# Side-chain swaps in an antibody Fv modelled against TusB

The target was Protein TusB from Marinomonas: MQLHQLNQHTYSETIEETWRHSLQKGDALVLIEEAILRTIHQKKMLKSLIEKQGISLYYLQADAQAYGLTPDIGCALDDTQWVGITLRADSNISW

The starting Fv, numbered sequentially along each chain, was: VH: EVQLVESGGGLVKPGGSLRLSCAASGFTLSDYEMHWVRQTPEKRLEWVATIMKKLDYTYFPDSVKGRFTISRDNAKNSLYLQMNSLRAEDTAVYYCARALPYSSRTNAYALDVWGQGTTVTVSS VL: DIVMTQTPLSLSVTPGQPASISCKSSQRINPNYPFISLNWYLQKPGQSPQLLIYYISNRASGVPDRFSGSGSGTDFTLKISRVEAEDVGVYYCMQDFVVQLTFGGGTKVEIK

This is the structural model for those sequences.
Amino acid sequence: MQLHQLNQHTYSETIEETWRHSLQKGDALVLIEEAILRTIHQKKMLKSLIEKQGISLYYLQADAQAYGLTPDIGCALDDTQWVGITLRADSNISW
Amino acid sequence: EVQLVESGGGLVKPGGSLRLSCAASGFTLSDYEMHWVRQTPEKRLEWVATIMKKLDYTYFPDSVKGRFTISRDNAKNSLYLQMNSLRAEDTAVYYCARALPYSSRTNAYALDVWGQGTTVTVSS
Amino acid sequence: DIVMTQTPLSLSVTPGQPASISCKSSQRINPNYPFISLNWYLQKPGQSPQLLIYYISNRASGVPDRFSGSGSGTDFTLKISRVEAEDVGVYYCMQDFVVQLTFGGGTKVEIK
């Protein structure tokens, strides 16, 4: 299982295409920093990743709170849990 | 044959220290996330320590944080629990347990191998 | 902290009859994201705990098919379709949410 971390609302078109095509069934996607906004603006795409591609979605609770958001998609992680999922993953990719 | 064997339990006074050992056989201990779980006299199971396979990163519940440390010696294929500032409520049977990831989708874990336990009694 | 509440505390069953054990979490285990491990353990008399069910409903290796797990949200159930003498012991549910391990209080199963 690979853990992918996104930290921007939207990357350049090339990078957006690349990270989406790098996902494999069973991988995890973690939204941090500005990427939290994707739970509002890109919710349909995120639901498709979860439901159709078998991707697990997480977000950092502290960052959601900083944006005043309470996402209804994905699994909230505190800082300790964020470290834990990073250490349990076989490999990590920060985009 | 996969096996975990705990040792080092005994009687100790409050405020004392004790070191538990867990010898692993049939597998390489450093390839796995390992835990200590204790069973109180009331038969409640309580998690008390974790060591991750990556970076030997450690986790503890608040009830033992700062008093207990977990470590391993890969050359001896052994896991350790150092218990300091012991209290009466630390009285329990202490088990070491191996965690196995069984789902690549969720990276979810189960404790698939347990030792026989070693008894720690903290009493005046 | 998450609290796992098991009911009943004990259960006396005639051999060959079904048994059902409930485990309730104080926090929702998300049914849309199977990211949280909800496991069941059996501790037979004089033995260490052993893994029975992992990830809500999957039997561990060597576990008979008379054992089944189910549930979602906050409510989880272990069922034994026909209790046998070897099934006596204390059953524990356990939640693992990224290295936060919490056990239920246990349910003692006896043969009458």

Every structure here was predicted, and every binding outcome came from scoring those modelled interfaces rather than from measurement.

## 1. VH Y57F

VH Tyr57, in CDR-H2, lay against Val83 and Leu87 on a target helix. With phenylalanine there, the mutant ranked about the same, and the starting design remained the baseline. The ring kept both contacts, suggesting that the hydroxyl added little.

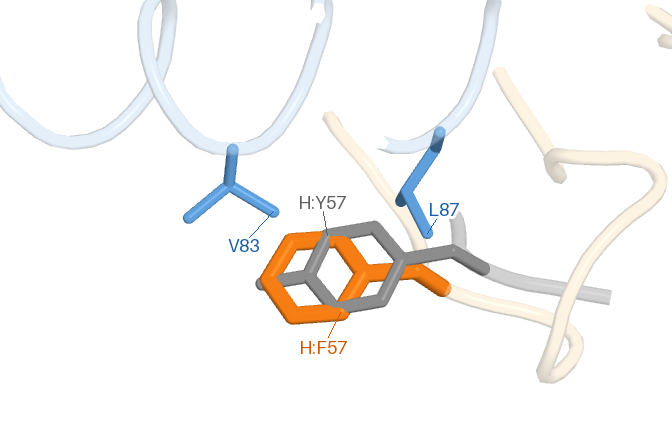
VH Y57F is shown with the old side chain gray, the new one orange, and target Val83 and Leu87 blue. Only one of the repeated predictions is pictured each time, with dashes for its possible hydrogen bonds; the description keeps to bonds found in a majority of the models.

## 2. VH M52E

This CDR-H2 swap put glutamate in place of a methionine that touched target Leu87 and Arg88. Predicted affinity was far lower. Glu52 kept only Leu87 and formed no salt bridge with Arg88, while VH Tyr59 and VL Tyr33 lost hydrogen bonds to the target backbone. A carboxylate was probably costly to bury beside the leucine.

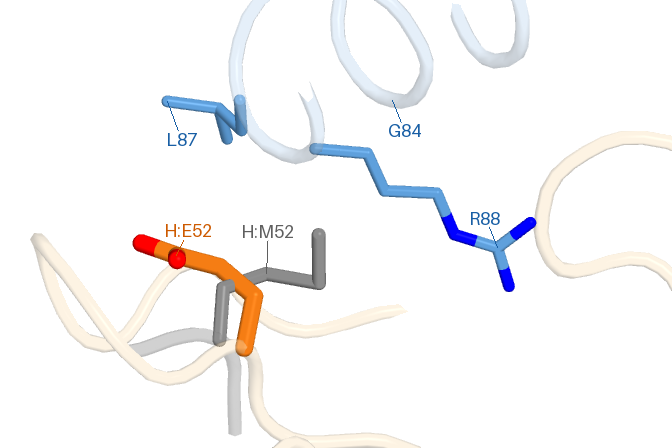
VH M52E is shown with target Gly84, Leu87 and Arg88.

## 3. VL V98K

VL Val98, in CDR-L3, sat against target Gln81, Gly84 and Ile85. The lysine mutant ranked far worse. Lys98 reached toward target Cys75 and Leu77 and hydrogen-bonded to Gln81 and the Ala76 backbone, but left Gly84 and Ile85. The new bonds apparently could not replace a compact hydrophobic fit against the helix.

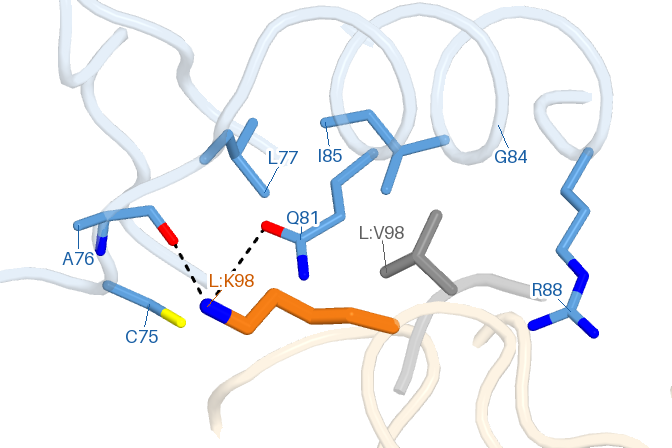
VL V98K appears with target Cys75, Ala76, Leu77, Gln81, Gly84 and Ile85.

## 4. VH K54V

In CDR-H2, VH Lys54 touched target Leu87 and hydrogen-bonded to the backbone of Ala89 and Asp90. Valine was expected to reduce affinity. It retained the Leu87 contact without either bond, and VH Leu55 came off Leu87. Lysine's long reach and amino group likely suited the carbonyls just past the helix end.

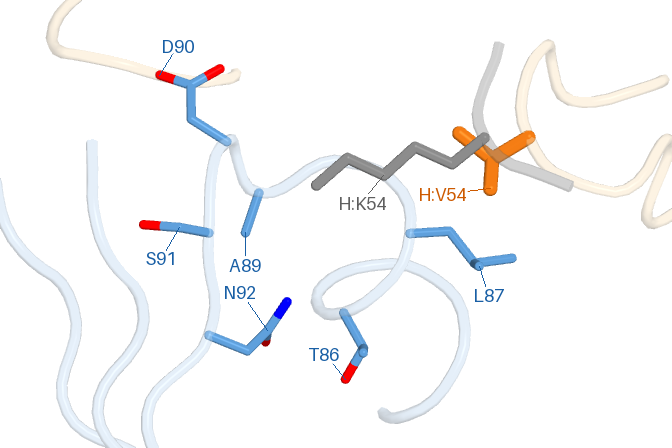
VH K54V is drawn near target Leu87, Ala89 and Asp90.

## 5. VH Y109F

VH Tyr109, in CDR-H3, rested on target Arg88. Removing its hydroxyl gave a mutant that ranked better and became the baseline.

Phe109 still lay on Arg88, which VL Phe35 now also touched, and VH Tyr102 met target Met1. VL Tyr33 moved its backbone hydrogen bond from target Gly74 to Leu57. The contact at position 109 did not itself explain the gain, though a less polar ring may have let the surrounding loops settle differently.

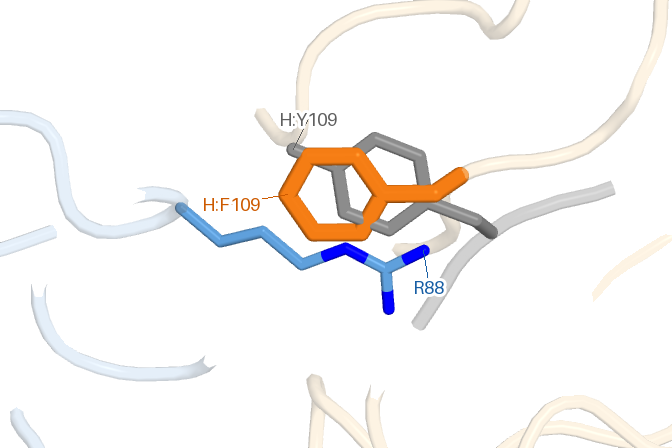
VH Y109F is shown beside target Arg88.

## 6. VH Y59I

VH Tyr59, in CDR-H2, touched target Thr80 and hydrogen-bonded to the backbone of Thr80 and Gly84. Isoleucine was superior by the score and was carried forward.

Ile59 gave up both bonds but stayed on Thr80. VH Met52 picked up target Gly84 as VL Val98 lost it, and VH Lys54 gained a bond to the target Asp90 backbone. Perhaps the smaller hydrophobic side chain seated CDR-H2 better along the helix.

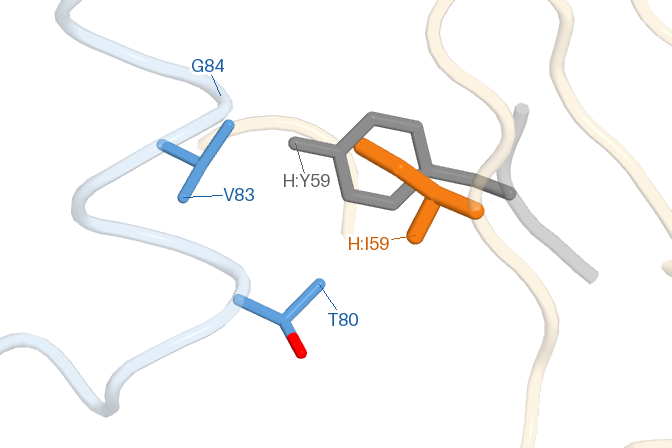
VH Y59I appears with target Thr80, Val83 and Gly84.

## 7. VL Y33F

In this baseline, VL Tyr33 of CDR-L1 lay across target Ser56, Leu57, Tyr58 and Cys75 and hydrogen-bonded to the Leu57 backbone. Predicted affinity was lower with phenylalanine. The ring kept all that packing and added Gly74, but the bond was gone, which pointed to a useful role for the hydroxyl at this strand.

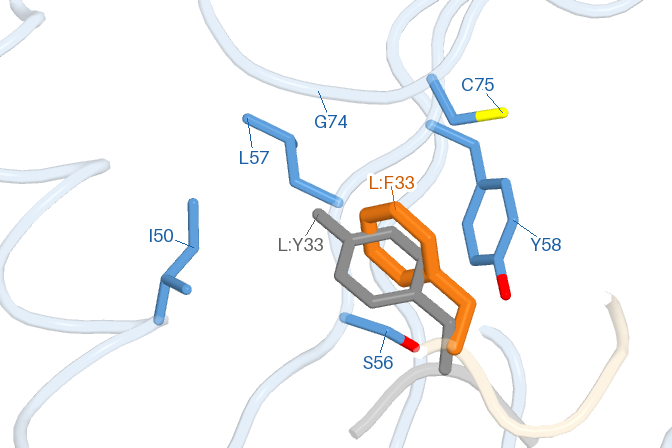
VL Y33F is drawn with target Ser56, Leu57, Tyr58, Gly74 and Cys75.

## 8. VH E33Y

VH Glu33, in CDR-H1, formed a salt bridge with target Arg88. The tyrosine mutant was far inferior by the score. Its ring leaned on Arg88 and it hydrogen-bonded to the Leu87 backbone, but the charge pair vanished, as did the bonds from VH Lys54 to target Ala89 and Asp90. Hydrogen bonds gained elsewhere seemed a poor exchange for an acid beside the arginine.

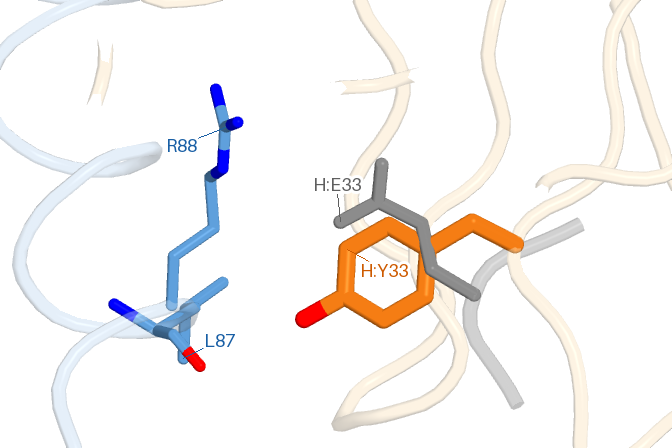
VH E33Y is shown with target Leu87 and Arg88.

## 9. VH Y102F

VH Tyr102, in CDR-H3, contacted target Met1. The swap to phenylalanine left predicted affinity essentially unchanged and was not kept. Phe102 made the same contact, so the hydroxyl appeared dispensable.

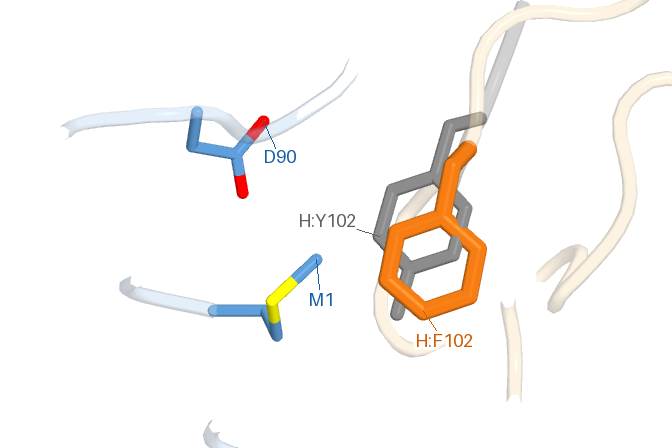
VH Y102F appears near target Met1 and Asp90.

## 10. VH Y57R

Here arginine replaced the VH Tyr57 ring that covered target Val83 and Leu87. The mutant ranked worse. Arg57 touched the same residues, so the contacts alone gave no explanation. Since phenylalanine had been tolerated, this hydrophobic patch probably preferred a neutral ring to a flexible, charged chain.

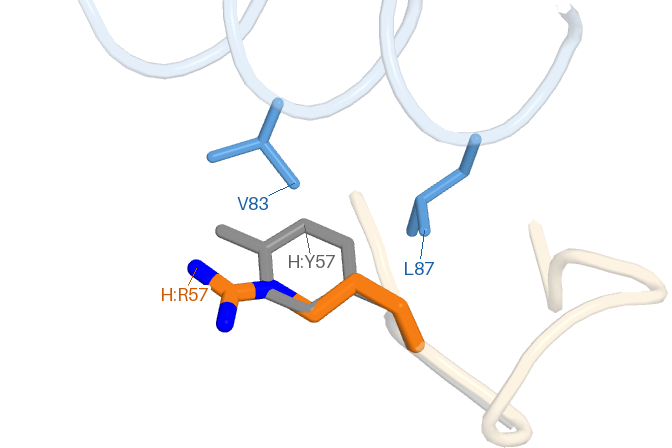
VH Y57R is drawn beside target Val83 and Leu87.

## 11. VL Y33L

Leucine took the place of VL Tyr33, which spanned target Ser56 to Tyr58 and Cys75 and bonded to the Leu57 backbone. This swap was expected to reduce affinity. Leu33 held the other contacts but lost Leu57 entirely. As with phenylalanine, hydrophobic packing seemed unable to stand in for the hydrogen bond.

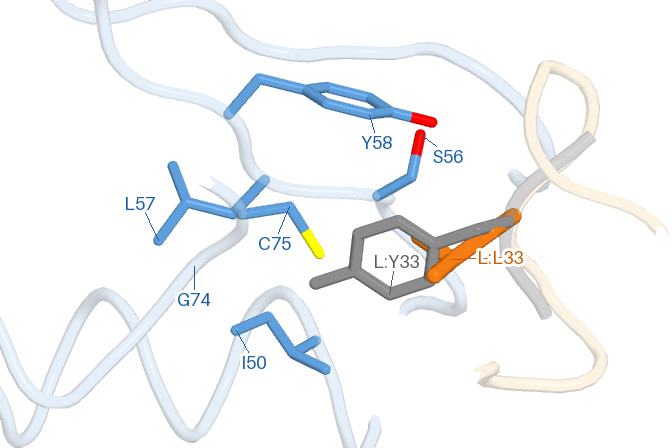
VL Y33L is shown with target Ser56, Leu57, Tyr58 and Cys75.

## 12. VL D96Y

VL Asp96, in CDR-L3, supplied the light chain's salt bridge to target Arg88. With tyrosine, predicted affinity was far lower. Tyr96 found no lasting partner on the target, and VL Phe97 lost its backbone hydrogen bond to target Gln81. Although the VL Val98 backbone now bonded to Arg88, the arginine apparently favored a carboxylate from each chain.

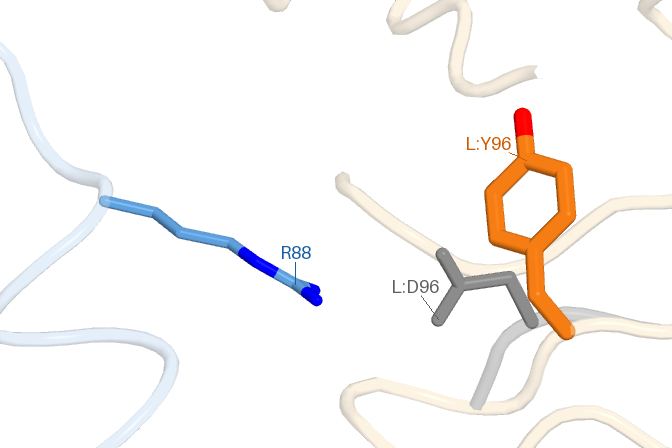
VL D96Y appears with target Arg88.

## 13. VL F35V

The ring of VL Phe35, in CDR-L1, nestled among target Met1, Ile85, Arg88 and Ala89. Valine ranked far worse. It made no persistent target contact, and the Fv shifted its pose. VH Ser104 and Asn107 engaged target Met1 in place of VH Tyr102, while VL Tyr33 stopped packing against target Leu57. The large ring had likely helped fix the binder's orientation.

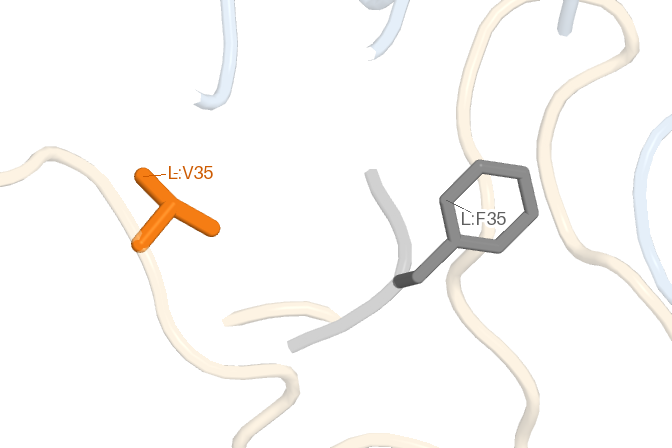
VL F35V is shown with the old binder laid onto the new pose and no target residue close enough to draw.

## 14. VL Q100Y

VL Gln100, in CDR-L3, hydrogen-bonded to target Gln81. Tyrosine was expected to enhance affinity, and this mutant became the baseline.

Tyr100 hydrogen-bonded to target Asp78 and packed against Asp78, Thr80 and Gln81. VL Val99 gained target Gln81 and Gly84, and VH Leu55 met Leu87, though VL Phe97 lost its packing with Gln81. The tyrosine probably helped by covering the start of the helix while still offering a polar tip.

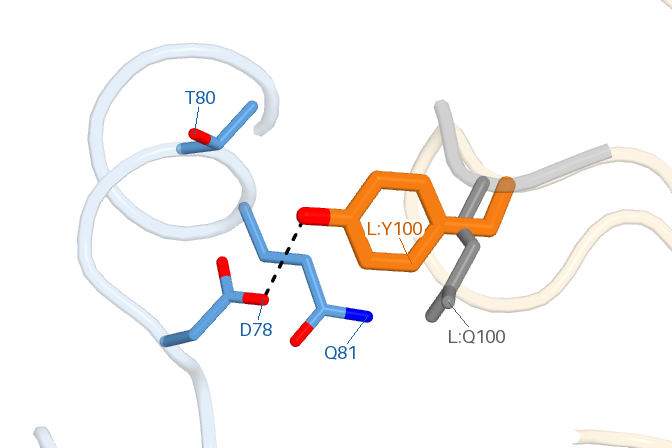
VL Q100Y is drawn with target Asp78, Thr80 and Gln81.

## 15. VH Y102N

This swap exchanged VH Tyr102, still against target Met1, for a small amide. The ranking hardly moved, and the baseline stood. Asn102 left Met1 and only grazed target Arg88 and Asp90. With phenylalanine also neutral, the position seemed to contribute little.

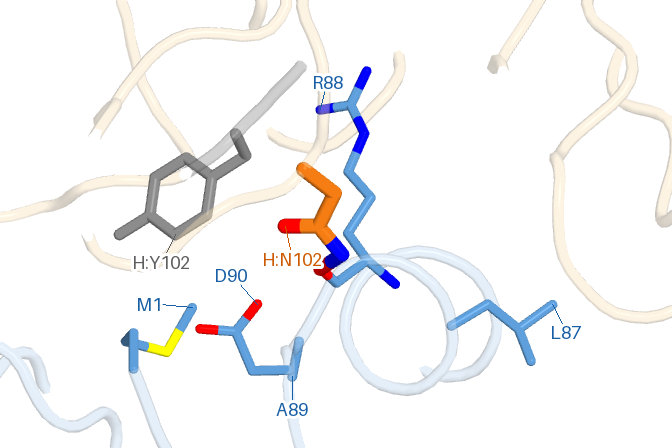
VH Y102N appears near target Met1, Arg88 and Asp90.

## 16. VL F35R

VL Phe35 now touched target Tyr58 as well as Met1, Ile85, Arg88 and Ala89. Arginine was inferior by the score. It merely brushed target Met1 and Ser56, while VL Tyr33 lost its bond to Leu57 and VL Ile36 left Cys75. Taken with the valine result, this suggested that the site needed both bulk and hydrophobicity. A positive charge near target Arg88 may also have hurt.

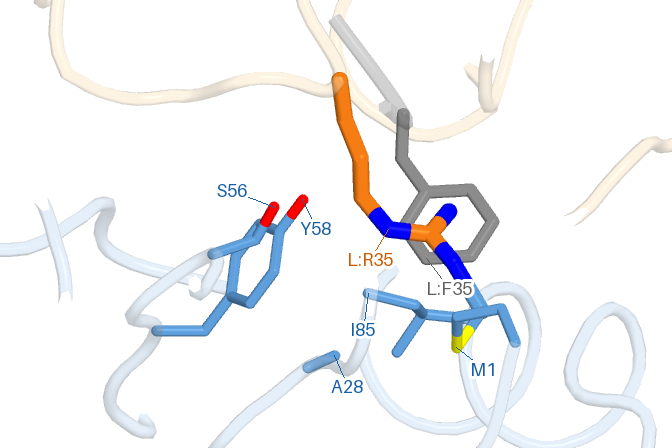
VL F35R is shown with target Met1, Ser56, Tyr58 and Ile85, the old binder laid onto the new pose.

## 17. VH L55H

VH Leu55, in CDR-H2, rested against target Leu87. The histidine mutant ranked about level with the baseline and was not adopted. His55 made only glancing contact with Leu87, possibly at little cost because VH Met52, Lys54 and Tyr57 already surrounded that residue.

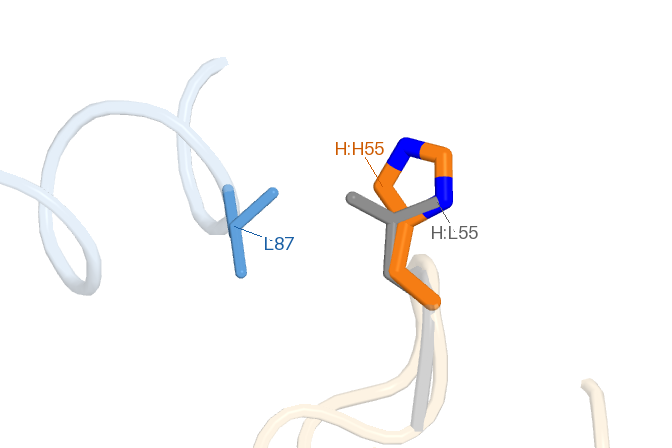
VH L55H is drawn beside target Leu87.

## The final design and what the predictions favored

The best design combined VH Y59I, VH Y109F and VL Q100Y, and it ranked far better than the start, with a confidently predicted interface.

Its sequence was: VH: EVQLVESGGGLVKPGGSLRLSCAASGFTLSDYEMHWVRQTPEKRLEWVATIMKKLDYTIFPDSVKGRFTISRDNAKNSLYLQMNSLRAEDTAVYYCARALPYSSRTNAFALDVWGQGTTVTVSS VL: DIVMTQTPLSLSVTPGQPASISCKSSQRINPNYPFISLNWYLQKPGQSPQLLIYYISNRASGVPDRFSGSGSGTDFTLKISRVEAEDVGVYYCMQDFVVYLTFGGGTKVEIK

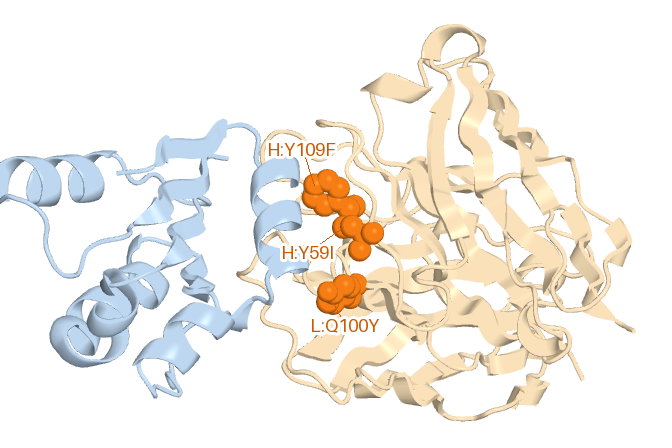
The whole final complex is shown with the target pale blue, the binder pale orange, and side chains that differ from the start as orange spheres.

The predictions favored a binder organized around target Arg88, with acids at VH 33 and VL 96 and phenylalanines alongside at VH 109 and VL 35. Along the target helix from Thr80 to Leu87, they preferred hydrophobic side chains: methionine at VH 52, an aromatic ring at VH 57, isoleucine at VH 59 and a compact valine at VL 98.

Polar groups were favored where they reached particular partners: VH Lys54 to the target backbone at Ala89, VL Tyr33 to the backbone at Leu57, and VL Tyr100 to Asp78. VH 55 and 102 tolerated the swaps tried.

By these models, the changes to avoid were removing either acid, replacing the VL Phe35 ring with a small or charged side chain, stripping the hydrogen-bonding groups from VH 54 or VL 33, and putting charge at the hydrophobic positions facing the helix.